The target is 7-cyano-7-deazaguanine reductase from Vulcanisaeta, or possibly one domain of it: MIKSIVAKPVDRVELETGFTAICPIDGSVDNYSLRIMYRPRCSSDECTYVELSSLREFLDSFRNKAVYHEDVLNEIMNEIIEAANPSELTIILISEYKGIKYVIERKLNMPDY

The starting binder is a 124-residue nanobody: EVQLVESGGGVVQPGRSLRLSCAASGFTISDSGMHWVRQAPGKGLEWIGNILRRGNTAYNPSLKSLVTISRDDSTNTLYLQMNSLRAEDTAIYYCARINYNSPAGSSPFDPLSWGKGTLVTVSS

Computed backbone of the complex, before any changes:
């Protein structure tokens, strides 16, 4: 479960990391690069952020799990939404399967306030 | 079948408080995030705020000090508390289920389902 912290404002957070999972088709290891970009939700002079240790643990939990690229992207996105309720969120997942580079993206677009 | 039924609207005087309810059936309300949205006469949709599955809330900054969103899991009901009502708060108020997988990026204006709405009129 991805957790959150409360801290002083920044305008935007970018996270770049990687993790592994298992291809459901042939059981090979999928190596993912992951880019998370969000605008934190703020109240007063404090904002809610993704807690990095729990993010690392959540991503590592996919090791040895058979998951499709599209499903893992959406699972990560939904956990970040539940943890931080960001005002903007973009998640990009990058992998390569049998020489085919695979780049997929999901966005959350709340009203701009 | 999934249904959302808002209630608690009506005519109220300026400066008063009002609590709107949204009774959910066909799903467990805590298994979904929920939005409150309103539409004033002749205007577009305005997001009021949300409550997520874990209970995390967020509000439209222009309304934050005036509204509170809560839910009661035992009655499967979502609430909107509104305080210090003004004439500009006159609108139809809707509850909506968050669509996390929406092609429109989980916009509050593209929910999984809408309620029928409840009219609030703030008038002396």
């Amino acid at each position: 479960m991805i957790k959150s912290i409360v801290a002083k404002p920044v305008d935007r957070v970018e996270l770049e990391t990687g993790f592994t999972a298992i291809c459901p088709i042939d059981g090979s290891v999928d190596n993912y690069s992951l880019r998370i970009m969000y605008r934190p939700r703020c109240s007063s002079d404090e904002c809610t952020y993704v807690e990095l240790s729990s993010l690392r643990e959540f991503l590592d939990s996919f090791r040895n799990k058979a998951v499709y690229h599209e499903d893992v992207l959406n699972e990560i996105m939904n956990e970040i939404i539940e943890a931080a309720n960001p005002s903007e969120l973009t998640i990009i997942l990058i992998s390569e399967y049998k020489g085919i580079k695979y780049v997929i993206e999901r966005k959350l677009n709340m009203p701009d306030y | 079948e999934v249904q959302l039924v808002e209630s608690g609207g009506g005519v109220v005087q300026p400066g008063r408080s009002l609590r709107l309810s949204c009774a959910a059936s066909g799903f467990t309300i805590s298994d979904s995030g929920m939005h409150w949205v309103r539409q004033a006469p002749g205007k577009g949709l305005e997001w009021i705020g949300n409550i997520l599955r874990r209970g995390n809330t967020a509000y439209n900054p222009s309304l934050k000090s005036l509204v509170t969103i809560s839910r009661d899991d035992s009655t499967n009901t979502l609430y909107l508390q509104m305080n210090s009502l003004r004439a500009e708060d006159t609108a139809i108020y809707y509850c909506a289920r968050i669509n996390y997988n929406s092609p429109a990026g989980s916009s509050p204006f593209d929910p999984l389902s809408w309620g029928k709405g409840t009219l609030v009129t703030v008038s002396s």

Numbering runs sequentially along each chain, not by an antibody scheme. The binder's CDR2 sits on the target helix around Glu82, while CDR3 follows the target's Arg106 to Pro111, and framework residues cover the target's tail. Every structure and change in binding here is computed rather than measured.

## Candidate 1

Does the variant with Arg53 to Lys and Ser102 to Trp hold the target more tightly?

Result: Seemingly not; its predicted grip stays similar. Lys53 keeps the backbone hydrogen bond to target Glu82 but loses the salt bridge. Trp102 only grazes target Arg106 and Lys107, giving up serine's backbone bond to Arg106.

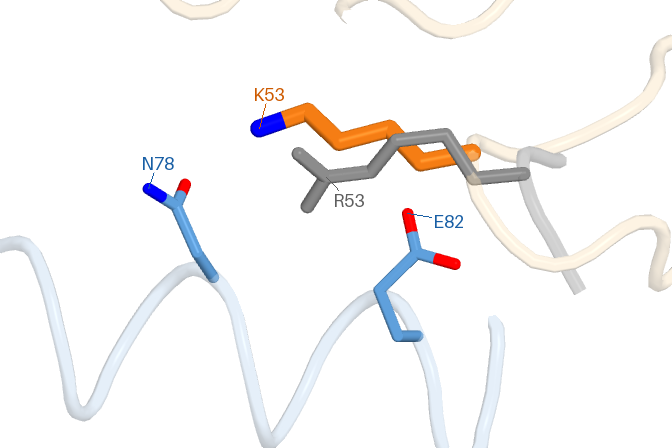
Arg53 to Lys, with the old side chain gray, the new one orange, and target Asn78 and Glu82 blue. Here and below, any dashes link polar atoms that lie close in one sampled model; a bond that most other predictions lack is treated as absent in the text.

## Candidate 2

Could Tyr100 to Val with Gly105 to Pro boost affinity?

Result: No, predicted binding falls sharply. Tyr100 contacted target Asn78 and Glu82, and Gly105 bonded backbone to backbone with target Asn109; the variant cannot be placed reliably. Proline's rigid backbone may disrupt that pairing, though neither swap is tested alone.

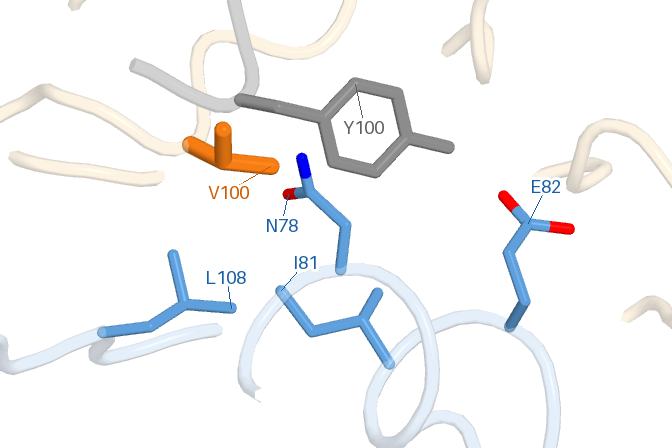
Tyr100 to Val near target Asn78, Ile81, Glu82 and Leu108.

## Candidate 3

Is the interaction likely to be reinforced by Gly33 to Tyr?

Result: Yes, it is predicted to strengthen. Glycine made no steady contact, whereas Tyr33 lies against target Ile81 and Glu82 and hydrogen-bonds to the latter, probably filling empty space beside the helix. This swap is carried forward.

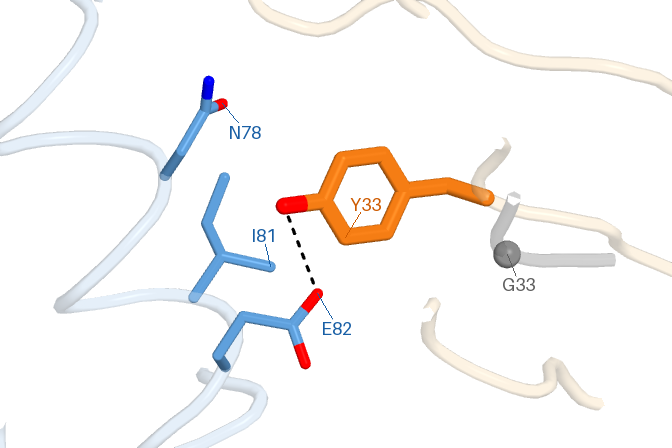
Gly33 to Tyr beside target Asn78, Ile81 and Glu82.

## Candidate 4

True or false: relative to the best design so far, Leu52 to Gln would favor binding.

Result: False; modelled binding is far weaker. Leu52 nestled against target Ile81, Glu82 and Asn85, and with glutamine no dependable arrangement emerges. This spot seems to need a nonpolar side chain.

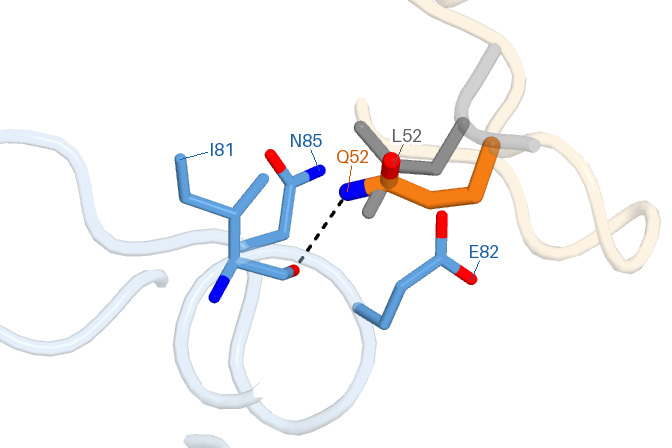
Leu52 to Gln by target Ile81, Glu82 and Asn85.

## Candidate 5

Does Leu52 to Arg affect binding?

Result: It seems to: predicted binding weakens greatly. Arg52 keeps leucine's neighbours and adds hydrogen bonds to the backbone of target Ile81 and Glu82. Those bonds probably cannot repay the cost of burying a charged group.

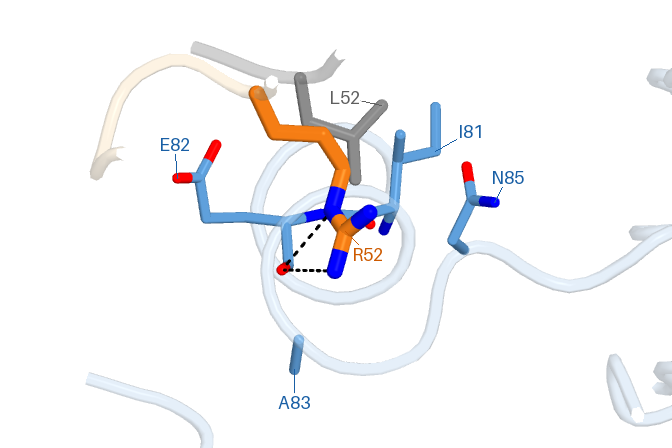
Leu52 to Arg by target Ile81, Glu82, Ala83 and Asn85.

## Candidate 6

Do His35 to Leu and Phe109 to Leu tighten the binder's hold?

Result: Seemingly not; the computed grip loosens. Leu35 loses histidine's contact with target Met110, while Leu109 still meets target Pro111. Binder Arg53 also loses its salt bridge, and the blame cannot be assigned to either swap.

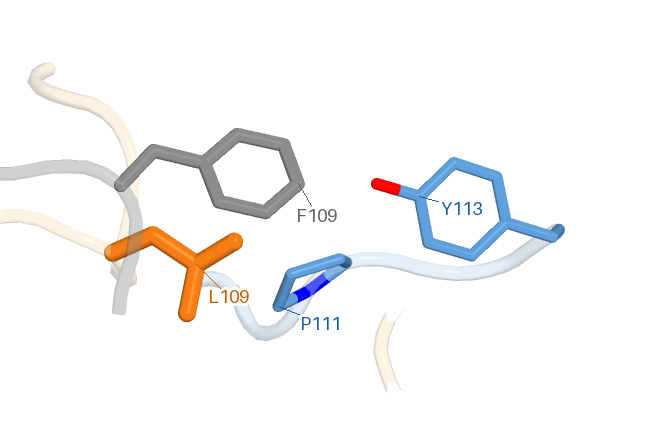
Phe109 to Leu near target Pro111 and Tyr113.

## Candidate 7

Could Tyr100 to Trp raise affinity?

Result: No, binding is expected to stay level. Trp100 keeps tyrosine's contacts with target Ile81 and Leu108, reaches Met110 and makes a backbone hydrogen bond to Arg106. The added contacts bring no evident benefit, so tyrosine stays.

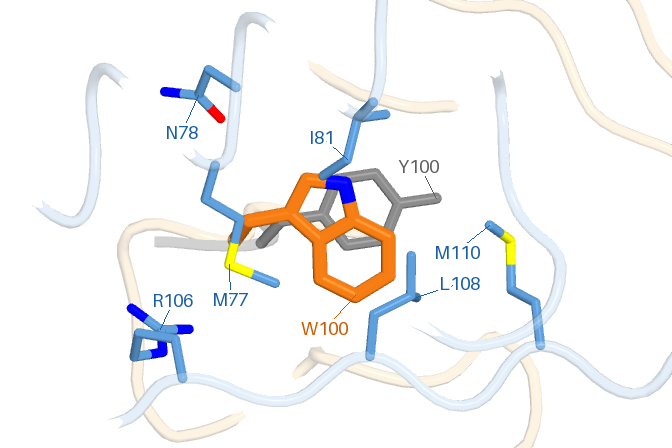
Tyr100 to Trp among target Ile81, Arg106, Leu108 and Met110.

## Candidate 8

Is the interaction likely to be strengthened by swapping the binder's Pro111 to Gln?

Result: Yes, the prediction is stronger binding. Proline had no steady contact, but Gln111 hydrogen-bonds to the backbone of target Lys107 and Asn109 and rests on Leu108. An amide plausibly suits this strand's backbone, although the binder also shifts and other contacts change. The swap joins Tyr33 in the best design so far.

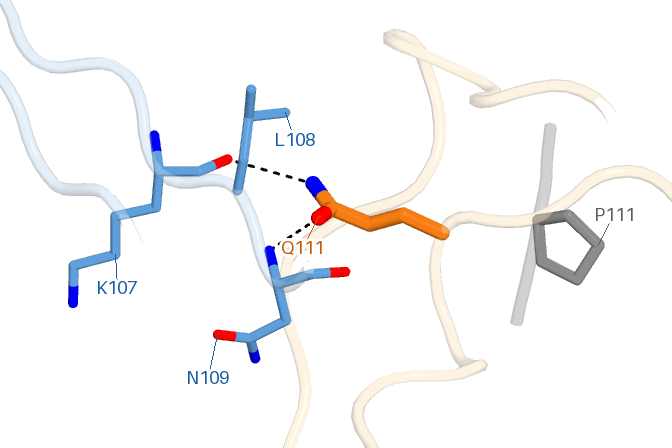
Pro111 to Gln by target Lys107, Leu108 and Asn109, with the old binder overlaid on the new pose.

## Candidate 9

True or false: His35 to Asp with Gly105 to Lys would favor binding.

Result: False; predicted binding is about the same. Asp35 only brushes target Pro111, where histidine packed, and Lys105 keeps the backbone bond to target Asn109. Binder Gln111 loses its hydrogen bonds to the strand, so they may not fully explain its earlier benefit.

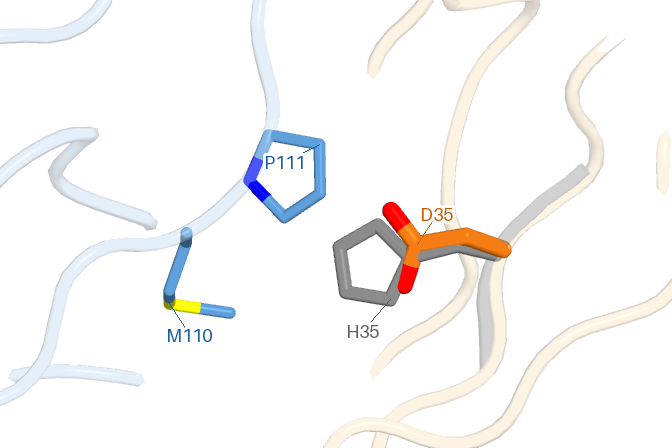
His35 to Asp near target Met110 and Pro111.

## Candidate 10

Does Pro108 to Asp change how well the binder binds?

Result: It doesn't appear to in the prediction. Proline's contact with target Pro111 is lost, and Asp108 sits near the like charge of target Glu88. Both look unfavorable, so the contacts do not explain this outcome.

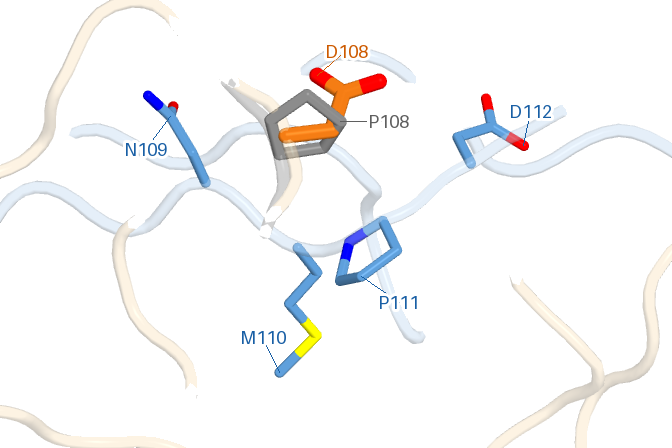
Pro108 to Asp alongside target Asn109 through Asp112.

## Candidate 11

Does the Arg53 to Thr variant hold on more tightly?

Result: Seemingly not; its modelled grip loosens. Thr53 keeps the backbone bond to target Glu82 and gains further hydrogen bonding there, so contacts alone give no explanation. Positive charge, which lysine preserved earlier, may help near this acidic helix.

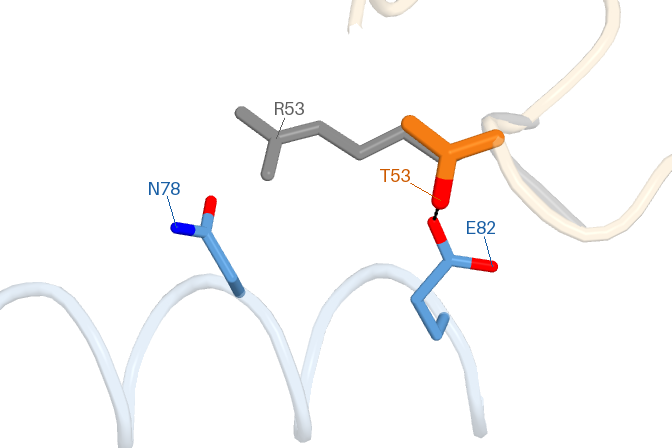
Arg53 to Thr beside target Asn78 and Glu82.

## Candidate 12

Could Ile98 to Ala with Leu112 to Tyr boost binding?

Result: No, computed binding stays level. Ala98 loses isoleucine's faint touch on target Leu108 and Met110. Tyr112 still meets target Pro111 and adds a bond to the backbone of target Asn109, while binder Gly105 loses its own bond there. Gains and losses may cancel.

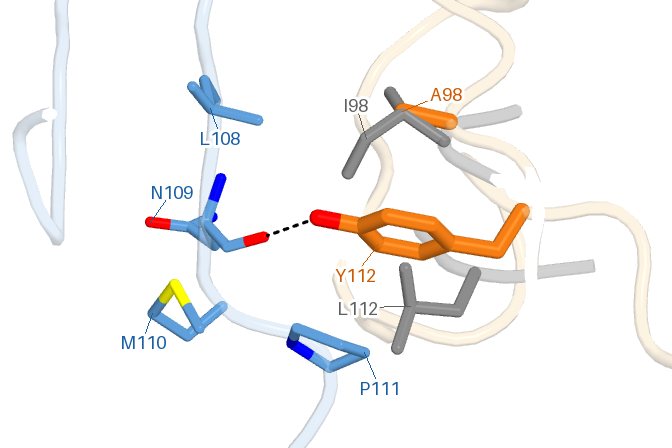
Leu112 to Tyr and Ile98 to Ala along target Leu108 through Pro111.

## Candidate 13

Is Arg54 to Val likely to reinforce the interaction?

Result: No, it is predicted to undermine it severely. Arg54 formed a salt bridge with target Glu79, touched Met1 and Glu82, and made a backbone bond to Glu82. Valine retains only the packing against Glu82, suggesting that reach and charge matter.

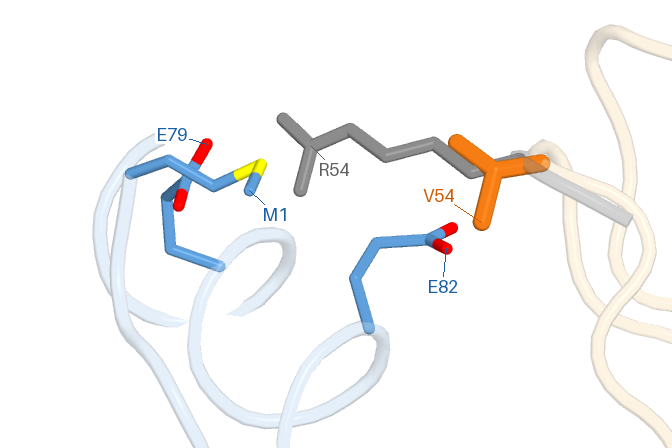
Arg54 to Val near target Met1, Glu79 and Glu82.

## Candidate 14

True or false: Asn50 to His with Gln111 to Asp would favor binding.

Result: False; binding is expected to weaken. His50 keeps the hydrogen bond to target Asn85 and reaches Met110. The shorter Asp111 loses glutamine's hold on target Lys107 through Asn109, a plausible cause, though the swaps are not separated.

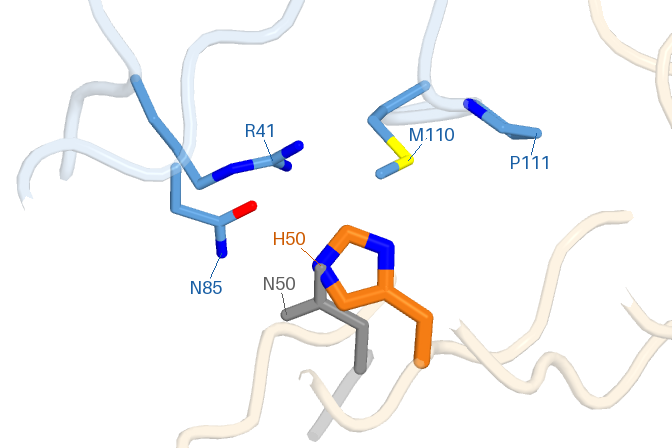
Asn50 to His among target Arg41, Asn85, Met110 and Pro111.

## Candidate 15

Does Arg54 to Asp make a difference to binding?

Result: It seems to: modelled binding drops steeply. Asp54 keeps the backbone bond to target Glu82 but loses the Glu79 salt bridge and brings negative charge close to Glu82. As with valine, losing the long, positive side chain appears costly.

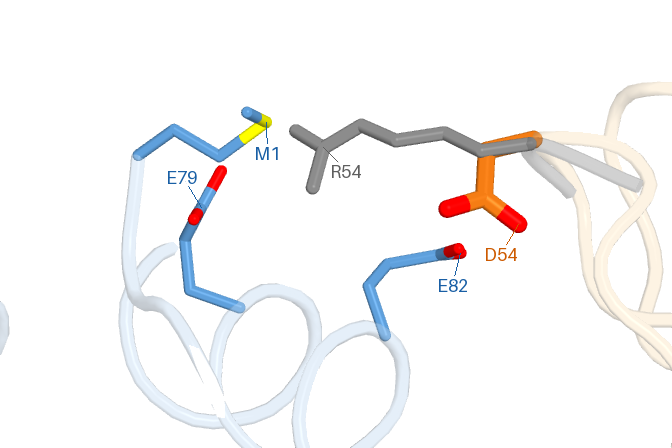
Arg54 to Asp near target Met1, Glu79 and Glu82.

## Candidate 16

Does the variant with Ile98 to Phe and Tyr100 to Val grip more tightly?

Result: Seemingly yes; predicted binding improves, and both swaps are kept. Phe98 lies against target Leu108, Asn109 and Met110, a stretch isoleucine hardly reached. Val100 keeps contact with target Met77, loses tyrosine's hydrogen bond to Asn78 and gains a backbone bond to Arg106. Neither swap earns sole credit, but valine's acceptability here casts suspicion on Gly105 to Pro in candidate 2.

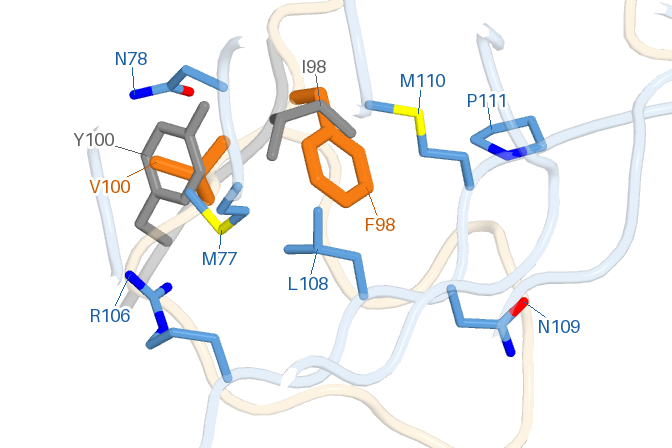
Tyr100 to Val and Ile98 to Phe by target Met77, Arg106, Leu108 and Met110.

## What the target wants

The best design overall carries Gly33 to Tyr, Ile98 to Phe, Tyr100 to Val and Pro111 to Gln, and is predicted to bind far better than the start: EVQLVESGGGVVQPGRSLRLSCAASGFTISDSYMHWVRQAPGKGLEWIGNILRRGNTAYNPSLKSLVTISRDDSTNTLYLQMNSLRAEDTAIYYCARFNVNSPAGSSPFDQLSWGKGTLVTVSS

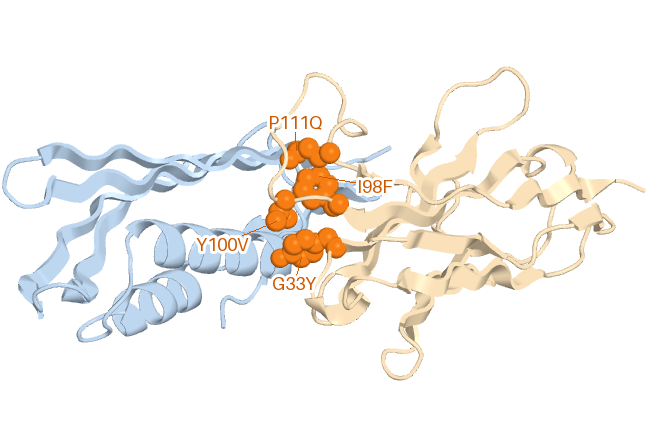
The final complex, with the target pale blue, the binder pale orange and the changed side chains as orange spheres.

Against the target's acidic helix, the predictions favor a binder with tyrosine at 33, nonpolar leucine at 52, arginine at 54 to pair with target Glu79, and probably a positive charge at 53. Along the target's strand from Arg106 to Met110, they favor glutamine at binder position 111, which can donate hydrogen bonds to the backbone, and aromatic phenylalanine at 98 together with valine at 100. Binder positions 102 and 108 appear more forgiving.

The predictions argue against polar or charged replacements at 52, short neutral or acidic ones at 54, and threonine at 53. On the weaker evidence of paired swaps, they also discourage proline at 105, aspartate at 111, and leucines at both 35 and 109. Extra hydrogen bonds alone do not ensure a predicted gain; the side chain also has to suit the charge and polarity around it.